Interviewer: What surface of the target does the binder cover?

Designer: The target is a putative MarR family transcriptional regulator from Microscilla, and the sequence shown may be only one domain of it. The binder, a nanobody, covers a patch of strands, a nearby helix and the loops between them. Val82, Ile84 and Tyr96 offer greasy and aromatic surface on the strands. Arg99 and Lys102 bring positive charge from the helix, while Asp50 and Asp87 are acidic. Thr98 and exposed backbone add polar points.

Interviewer: These are the starting sequences, each numbered straight along its chain.

Target sequence: MPFKVNESIAYLLTQNAKRTRAHFARLMKEHQLDFGQAGWIVLSRLWEEDGLTQQEISKRACVAKPNISNYCEQLEQTNYIVRIQDDKDKRNYRIYLTRKGKEAESLSCALSQQAHREMCTGLNDEEITQLKHLLIKMLNG
Starting binder: QVQLQESGGGLVQPGGSLRLSCAASGTSDNLYLMGWYRQAPGKERELVASIHSSGHKNYAESVEGRFTISRDNVKNTLYLQMNSLKPEDTAMYYCRDLADNSWGQGTQVTVSS

Computed backbone of the complex, before any changes:
């Protein structure tokens, strides 16, 4: 059976992830959300649990800590978060949402869901459920 | 818009105590992330203590063990209990809603014999 790179799971996952991110970025721009994909990586974790350290965000998002630090700096400059030095580990910062950051959650999550629905237009509900299940199994080994 | 009003400052001798209060109005939310800052003459404003709605508290090293931050969510009021006061604690003390980036007008604390 001939090998075809474009039929590999790795290629298919990469292309679908790129398409979904492009959809979400377009929706964010249309709705004047200026934090971008980098900001989404941080904010989406804080919306689940506020007051995480940069190290905790790095671990949960599977993104290197220097990148998380840079993203947090950008979010602070645009008033989505505030950083407070952790008194138990003074080399680390705890990241808290501002009111602007908290207020961005509802629209941002709705746009993410819309981008996911648009990615899945060619699938029925049963196929979407099965796909999520299989991807979770694959991720967890 | 959150409005913040500090009170409880004054003149006190070294070793004495004061309790600062900060009444918050103009918001329906509980105090999410609040802090006390201070500014001594000729110095930059510095964070003294902060408290998050989860109960997590943070203190500057210079005041740890002597100052206690707390809040009363029913009264929408932030407190700073200051014990064992030293002349170097002399400063204007400001309440801040860090989540809204709002500041009070400040209350003077003077520690002098």
């Amino acid at each position: 059976m001939p090998f075809k790179v474009n039929e590999s799971i790795a290629y298919l996952l990469t292309q679908n992830a790129k398409r979904t991110r492009a959809h979400f970025a377009r929706l964010m721009k249309e709705h004047q959300l200026d934090f971008g994909q980098a900001g989404w990586i941080v904010l989406s974790r804080l919306w689940e649990e506020d007051g995480l350290t940069q190290q905790e965000i790095s671990k949960r998002a599977c993104v290197a800590k220097p990148n998380i630090s840079n993203y947090c700096e950008q979010l602070e400059q645009t008033n989505y978060i505030v950083r407070i030095q952790d008194d138990k580990d003074k080399r680390n910062y705890r990241i808290y949402l501002t009111r602007k950051g908290k207020e961005a959650e509802s629209l941002s999550c709705a746009l993410s869901q819309q981008a996911h629905r648009e990615m899945c237009t060619g699938l029925n509900d049963e196929e979407i459920t099965q796909l999520k299940h299989l991807l979770i199994k694959m991720l967890n080994g | 818009q959150v409005q913040l009003q500090e009170s409880g400052g004054g003149l006190v001798q070294p070793g004495g105590s004061l309790r600062l209060s900060c009444a918050a109005s103009g918001t329906s939310d509980n105090l999410y992330l609040m802090g006390w800052y201070r500014q001594a003459p000729g110095k930059e404003r510095e964070l003294v203590a902060s408290i998050h709605s989860s109960g997590h508290k943070n203190y500057a090293e210079s005041v740890e063990g002597r100052f206690t931050i707390s809040r009363d969510n029913v009264k929408n009021t932030l407190y700073l209990q200051m014990n064992s006061l030293k002349p170097e604690d002399t400063a204007m003390y400001y309440c801040r809603d860090l989540a809204d980036n709002s500041w009070g007008q400040g209350t003077q604390v003077t520690v002098s014999s």

How should the outcomes be read?

Designer: Both the complexes and the verdicts on binding come from computer modelling, not from experiments. Each candidate is compared with the best design so far, which at first is the starting binder. There, binder Asp29, Asp97 and Asp100 form salt bridges with target Arg99, and binder Leu33 rests on target Tyr96.

Interviewer: Take the third loop, CDR3. What does Asp100 to Lys do?

Designer: Predicted binding is reduced, so the substitution is dropped. Asp100 lies against target Arg99 and pairs with it through a salt bridge. The model gives no reliable placement for Lys100. A likely reason is charge: lysine and arginine are both positive, so an attraction becomes a repulsion.

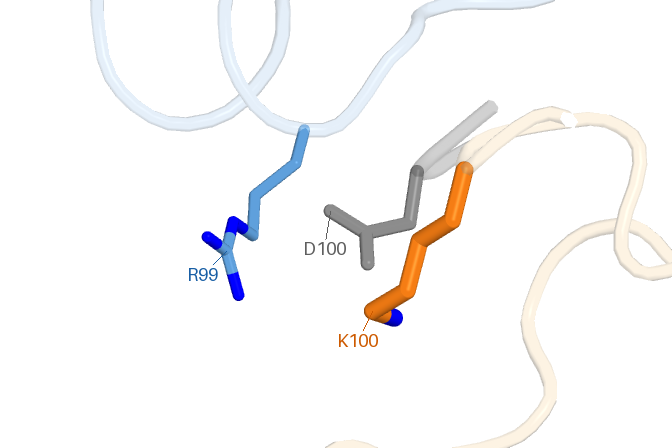
Binder Asp100 to Lys near target Arg99, with the old side chain gray, the new one orange and the target residue blue. Here and below, any dashes link polar atoms that lie close in one sampled model; the text goes by what most predictions agree on, which may be fewer bonds.

Interviewer: Also in CDR3, what about Leu98 to Gln?

Designer: The modelled interaction gets weaker, and leucine stays. Leu98 rests on target Ile84, one greasy side chain against another. Gln98 has no dependable position in the model. Glutamine is polar, so it probably suits this oily neighbor less well.

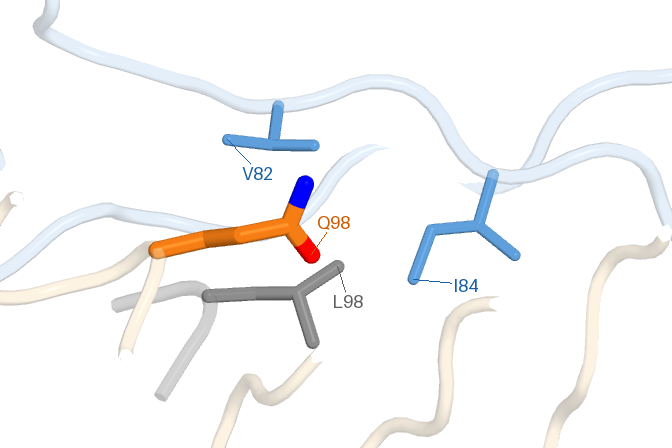
Binder Leu98 to Gln near target Val82 and Ile84.

Interviewer: Moving to the first loop, CDR1: Leu33 to Phe?

Designer: This one improves predicted binding and becomes the best design so far. Leu33 touches target Tyr96 only, whereas Phe33 reaches Val82 and Ile84 as well. The larger, aromatic side chain plausibly covers more of the greasy strand surface. The backbone of binder Asn30 also gains a hydrogen bond to Arg99 in this model.

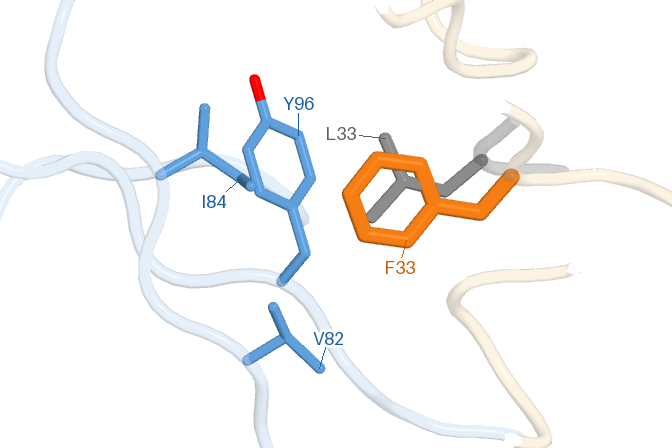
Binder Leu33 to Phe against target Val82, Ile84 and Tyr96.

Interviewer: Now the second loop, CDR2, with Phe33 in place. What follows from His56 to Tyr?

Designer: Computed binding goes down sharply, so histidine is kept. His56 sits against target Gly51, Arg94 and Tyr96, and hydrogen-bonds to Tyr96. The model cannot settle on a position for Tyr56, so none of those contacts can be counted on. Tyrosine is bulkier, and the space here may not accommodate it.

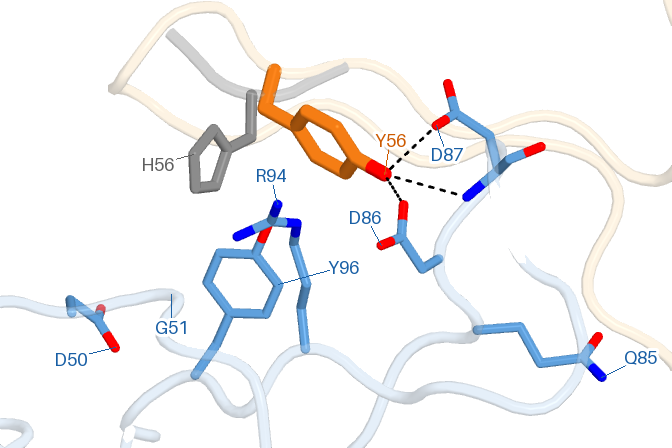
Binder His56 to Tyr near target Asp50, Gly51, Gln85, Asp86, Asp87, Arg94 and Tyr96.

Interviewer: Back in CDR1, what about Tyr32 to Thr?

Designer: It is predicted to destabilize the complex strongly, and it is not carried forward. Tyr32 lies over target Lys102, and its side chain hydrogen-bonds to the backbone of Leu97, Thr98 and Arg99. Thr32 is not placed with confidence. Threonine can still hydrogen-bond, but it is much smaller and probably cannot cover the same ground.

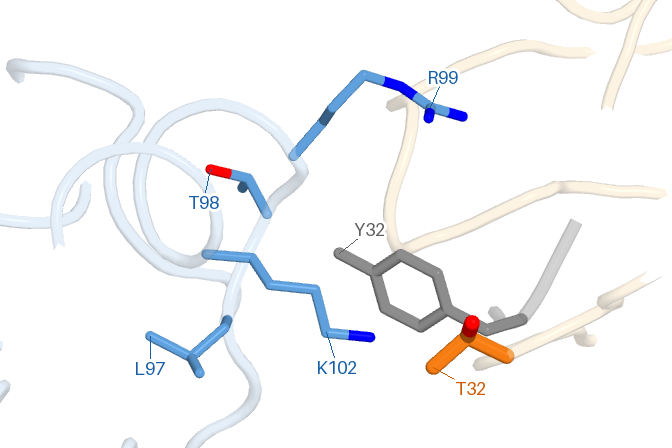
Binder Tyr32 to Thr near target Leu97, Thr98, Arg99 and Lys102.

Interviewer: And a different aromatic residue in CDR2, His56 to Trp?

Designer: By the score, this candidate is far inferior to the best design so far, which keeps its histidine. The contacts at stake are again those with target Gly51, Arg94 and Tyr96, including the hydrogen bond to Tyr96. Trp56 has no trustworthy pose. Like tyrosine, tryptophan is larger than histidine, so crowding is a reasonable suspicion, though the model doesn't show it directly.

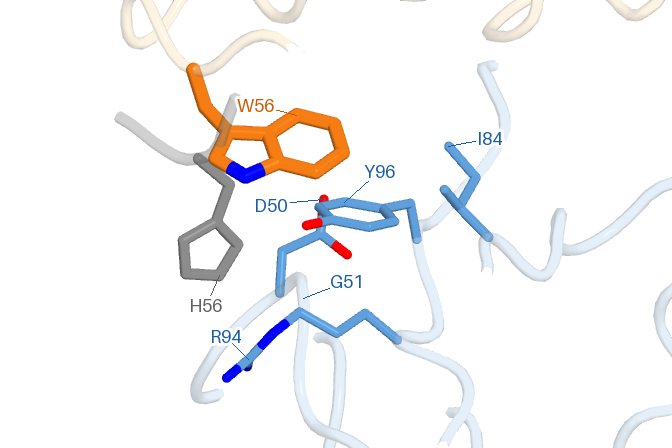
Binder His56 to Trp near target Asp50, Gly51, Ile84, Arg94 and Tyr96.

Interviewer: In CDR3, what happens with Ala99 to Tyr?

Designer: The modelled interaction gets stronger, and Tyr99 joins Phe33 in the best design so far. Ala99 is small and touches target Thr98 and Arg99. Tyr99 extends that contact to Leu97 and Lys102, while the backbone hydrogen bond with Arg99 remains. There is a price: the Asn30 backbone bond to Arg99 disappears, as do Tyr32's bonds to the backbone of Leu97 and Thr98. The broader cover from a large aromatic side chain seems to outweigh those losses.

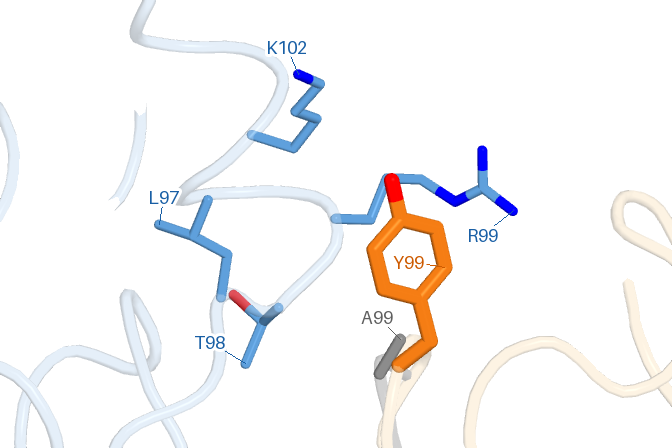
Binder Ala99 to Tyr near target Leu97, Thr98, Arg99 and Lys102.

Interviewer: Here a candidate combines Phe33 to Tyr in CDR1 with Tyr99 to Asp in CDR3. How does it fare?

Designer: Predicted binding is much reduced, and both substitutions are dropped. Phe33 had covered Val82, Ile84 and Tyr96 on the target, and Tyr99 had covered Leu97 through Lys102. Neither replacement is modelled with any certainty. Aspartate is far smaller than tyrosine, so lost cover at 99 is one possible cause, but the pair cannot show which substitution does the damage.

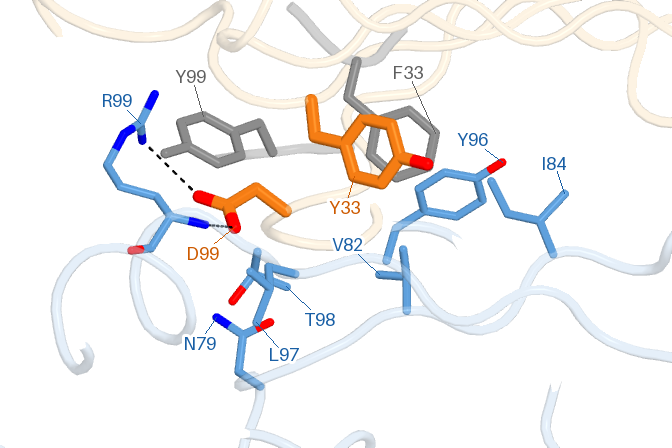
Binder Phe33 to Tyr and Tyr99 to Asp near target Asn79, Val82, Ile84, Tyr96, Leu97, Thr98 and Arg99.

Interviewer: Another pair: His56 to Leu in CDR2, with Tyr99 to Met in CDR3?

Designer: The pair is predicted to destabilize the complex by a wide margin, so the best design so far stands. His56 hydrogen-bonds to target Tyr96, which a leucine side chain cannot do. Tyr99 lies along Leu97, Thr98, Arg99 and Lys102. Both new residues lack a confident placement, and their separate effects remain unknown.

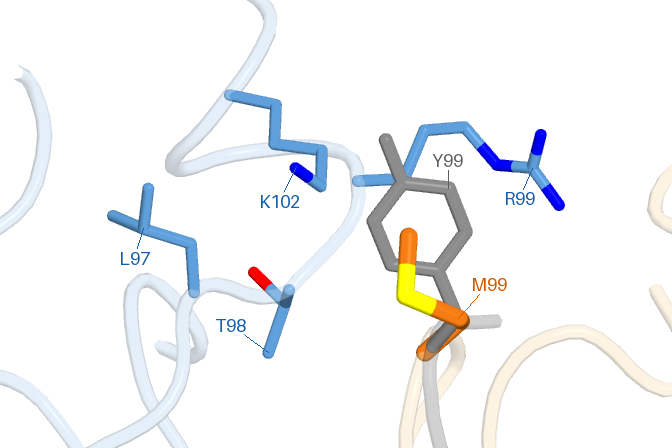
Binder Tyr99 to Met near target Leu97, Thr98, Arg99 and Lys102.

Interviewer: What if Tyr99 to Met comes instead with Asn58 to Lys in CDR2?

Designer: Computed binding goes down, and neither substitution is kept. Yet the model shows gains: Lys58 forms a salt bridge with target Asp87, binder Glu61 forms one with target Lys90, and His56 rests on Tyr96. Against that, Asn58's hydrogen bond to the backbone of Gln85 is gone, and Met99 no longer reaches Leu97. The losses may matter more than the new charge pairs, but the combination leaves the cause open.

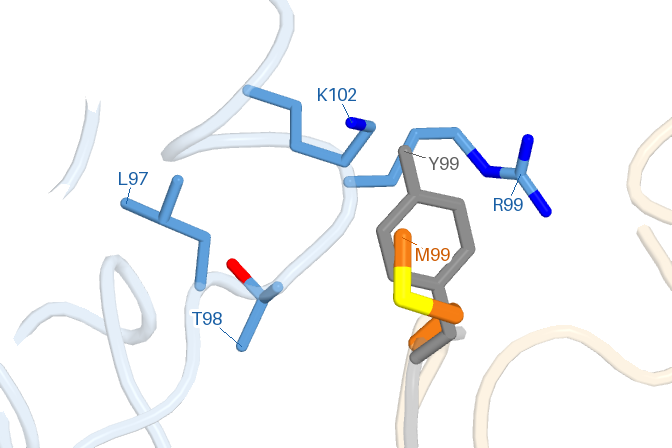
Binder Tyr99 to Met near target Leu97, Thr98, Arg99 and Lys102.

Interviewer: In CDR1, what about Asn30 to Pro?

Designer: Predicted binding is essentially unchanged, so the best design so far keeps Asn30. Neither residue holds a steady contact with the target. With nothing at the interface to gain or lose, a flat result is unsurprising.

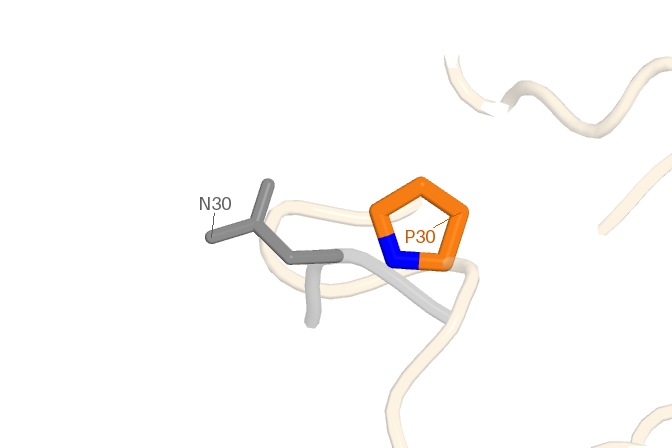
Binder Asn30 to Pro, with the old binder laid onto the new pose and no target residue close enough to be drawn.

Interviewer: Return to position 33 in CDR1. What does Phe33 to Met do?

Designer: It is far inferior by the score, and phenylalanine stays. Met33 still touches target Ile84 and Tyr96 but loses Val82. Methionine is greasy too, so oiliness alone doesn't seem to be enough. The missing aromatic ring may be part of the reason.

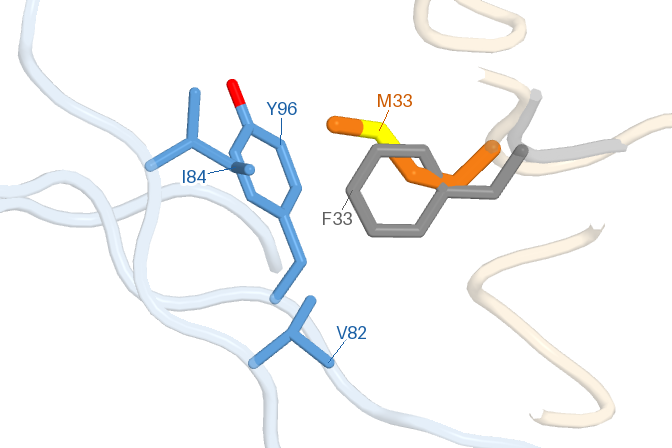
Binder Phe33 to Met near target Val82, Ile84 and Tyr96.

Interviewer: Now a pair: Lys57 to Ile in CDR2 and Asn101 to Gln in CDR3?

Designer: Together they are predicted to stabilize the complex, and both are carried into the new best design so far. Lys57 had only a marginal contact with target Asp87, and Ile57 has no steady one. Asn101 only grazed Asn79, while Gln101 settles against Thr98, perhaps helped by its longer side chain. His56 also regains its contact with Tyr96. The contacts point more toward Gln101, but nothing here separates the two contributions.

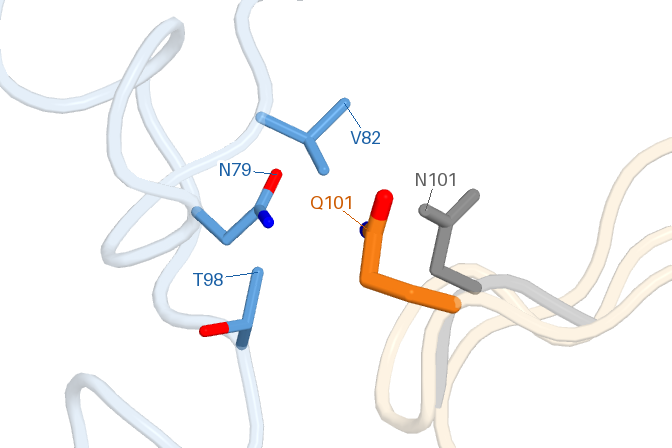
Binder Asn101 to Gln near target Asn79, Val82 and Thr98.

Interviewer: With that design as the reference, what about Phe33 to Leu?

Designer: Predicted binding is reduced, and Phe33 remains. Leu33 keeps Ile84 and Tyr96 on the target but gives up Val82, consistent with leucine's smaller reach. Elsewhere, His56 loses its contact with Tyr96 and Asp100 its packing against Arg99. Asn58 does gain contact and a hydrogen bond at Asp87, which evidently doesn't make up the difference.

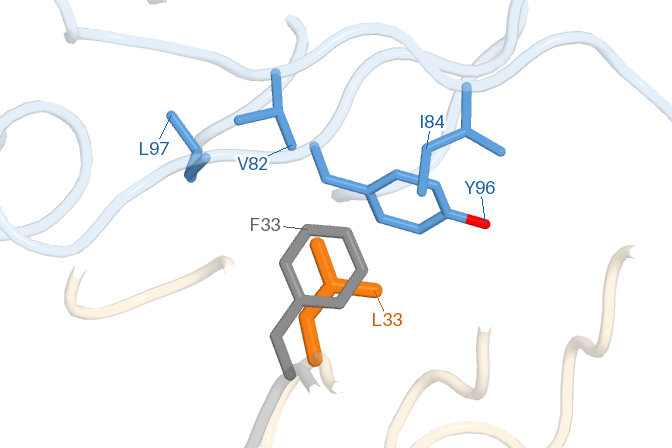
Binder Phe33 to Leu near target Val82, Ile84, Tyr96 and Leu97.

Interviewer: And a larger aromatic residue, Phe33 to Trp?

Designer: The modelled interaction gets much weaker, so tryptophan is rejected. Trp33 touches the same target residues as Phe33: Val82, Ile84 and Tyr96. The visible loss is at binder Tyr99, which no longer meets Leu97. Trp33's extra bulk might disturb its surroundings, but the contacts don't fully explain so large a drop.

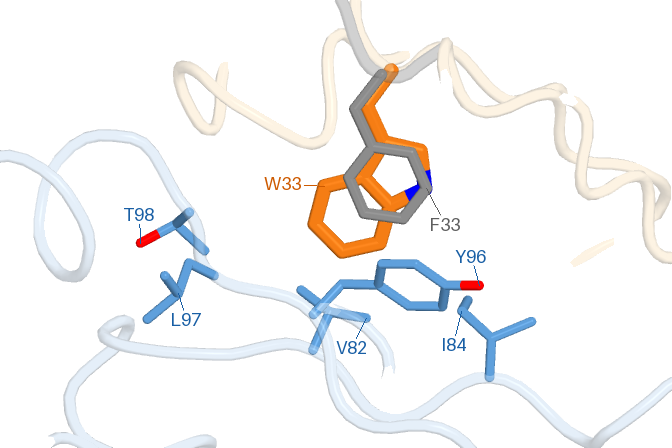
Binder Phe33 to Trp near target Val82, Ile84, Tyr96, Leu97 and Thr98.

Interviewer: What about Phe33 to Val?

Designer: Computed binding falls steeply, and the substitution is not adopted. Val33 reaches only Tyr96, leaving Val82 and Ile84, as might be expected of a much shorter side chain. His56 loses Tyr96, Asn58 loses Ile84 and Tyr99 loses Leu97. New contacts appear too, including a hydrogen bond from His52 to Asp50 and a salt bridge from Glu64 to Lys88, but they don't rescue the prediction.

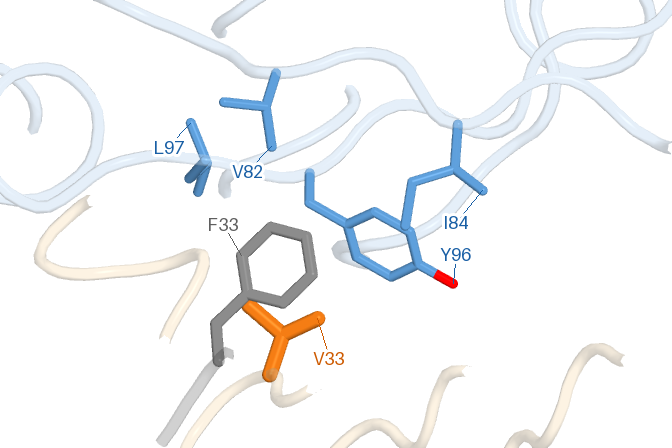
Binder Phe33 to Val near target Val82, Ile84, Tyr96 and Leu97.

Interviewer: Which design stands as the best overall?

Designer: The one carrying Phe33, Ile57, Tyr99 and Gln101. It is predicted to bind far better than the starting design, though its modelled interface earns only moderate confidence.

Final binder: QVQLQESGGGLVQPGGSLRLSCAASGTSDNLYFMGWYRQAPGKERELVASIHSSGHINYAESVEGRFTISRDNVKNTLYLQMNSLKPEDTAMYYCRDLYDQSWGQGTQVTVSS

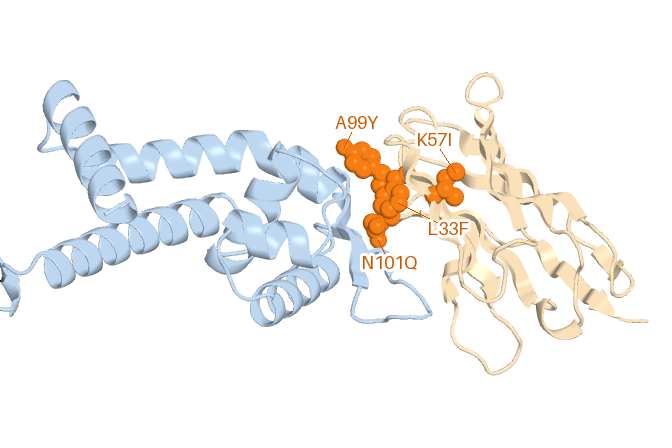
The whole final complex, with the target pale blue, the binder pale orange and the side chains that differ from the start as orange spheres.

Interviewer: So what does this target want from a binder?

Designer: The predictions favor a greasy, aromatic center with charge and polar contacts around it. At position 33, phenylalanine is the best supported choice, spanning target Val82, Ile84 and Tyr96. Leucine, methionine and valine lose part of that cover, and tryptophan fares badly despite keeping it. Tyrosine there was tried only alongside another substitution, so it remains unsettled.

Position 99 favors a large aromatic side chain along Leu97, Thr98, Arg99 and Lys102. Tyrosine beats alanine, while aspartate and methionine appear only in losing pairs. Position 98 favors a greasy residue over a polar one, and position 100 a negative charge facing Arg99. Asp29 makes a salt bridge with the same arginine, but its replacement is untested.

At position 56, histidine is worth keeping for its contacts with Tyr96 and Arg94. Tyrosine and tryptophan are both predicted to be much worse, and leucine fails in a pair. Tyr32 also looks worth keeping, although threonine was tested only before Tyr99 arrived. Gln101 and Ile57 are favored together, with their shares unknown, and position 30 seems tolerant of proline.

What to avoid is a positive charge facing Arg99, a polar side chain against Ile84, and the assumption that bigger is always better or that a new salt bridge guarantees a gain.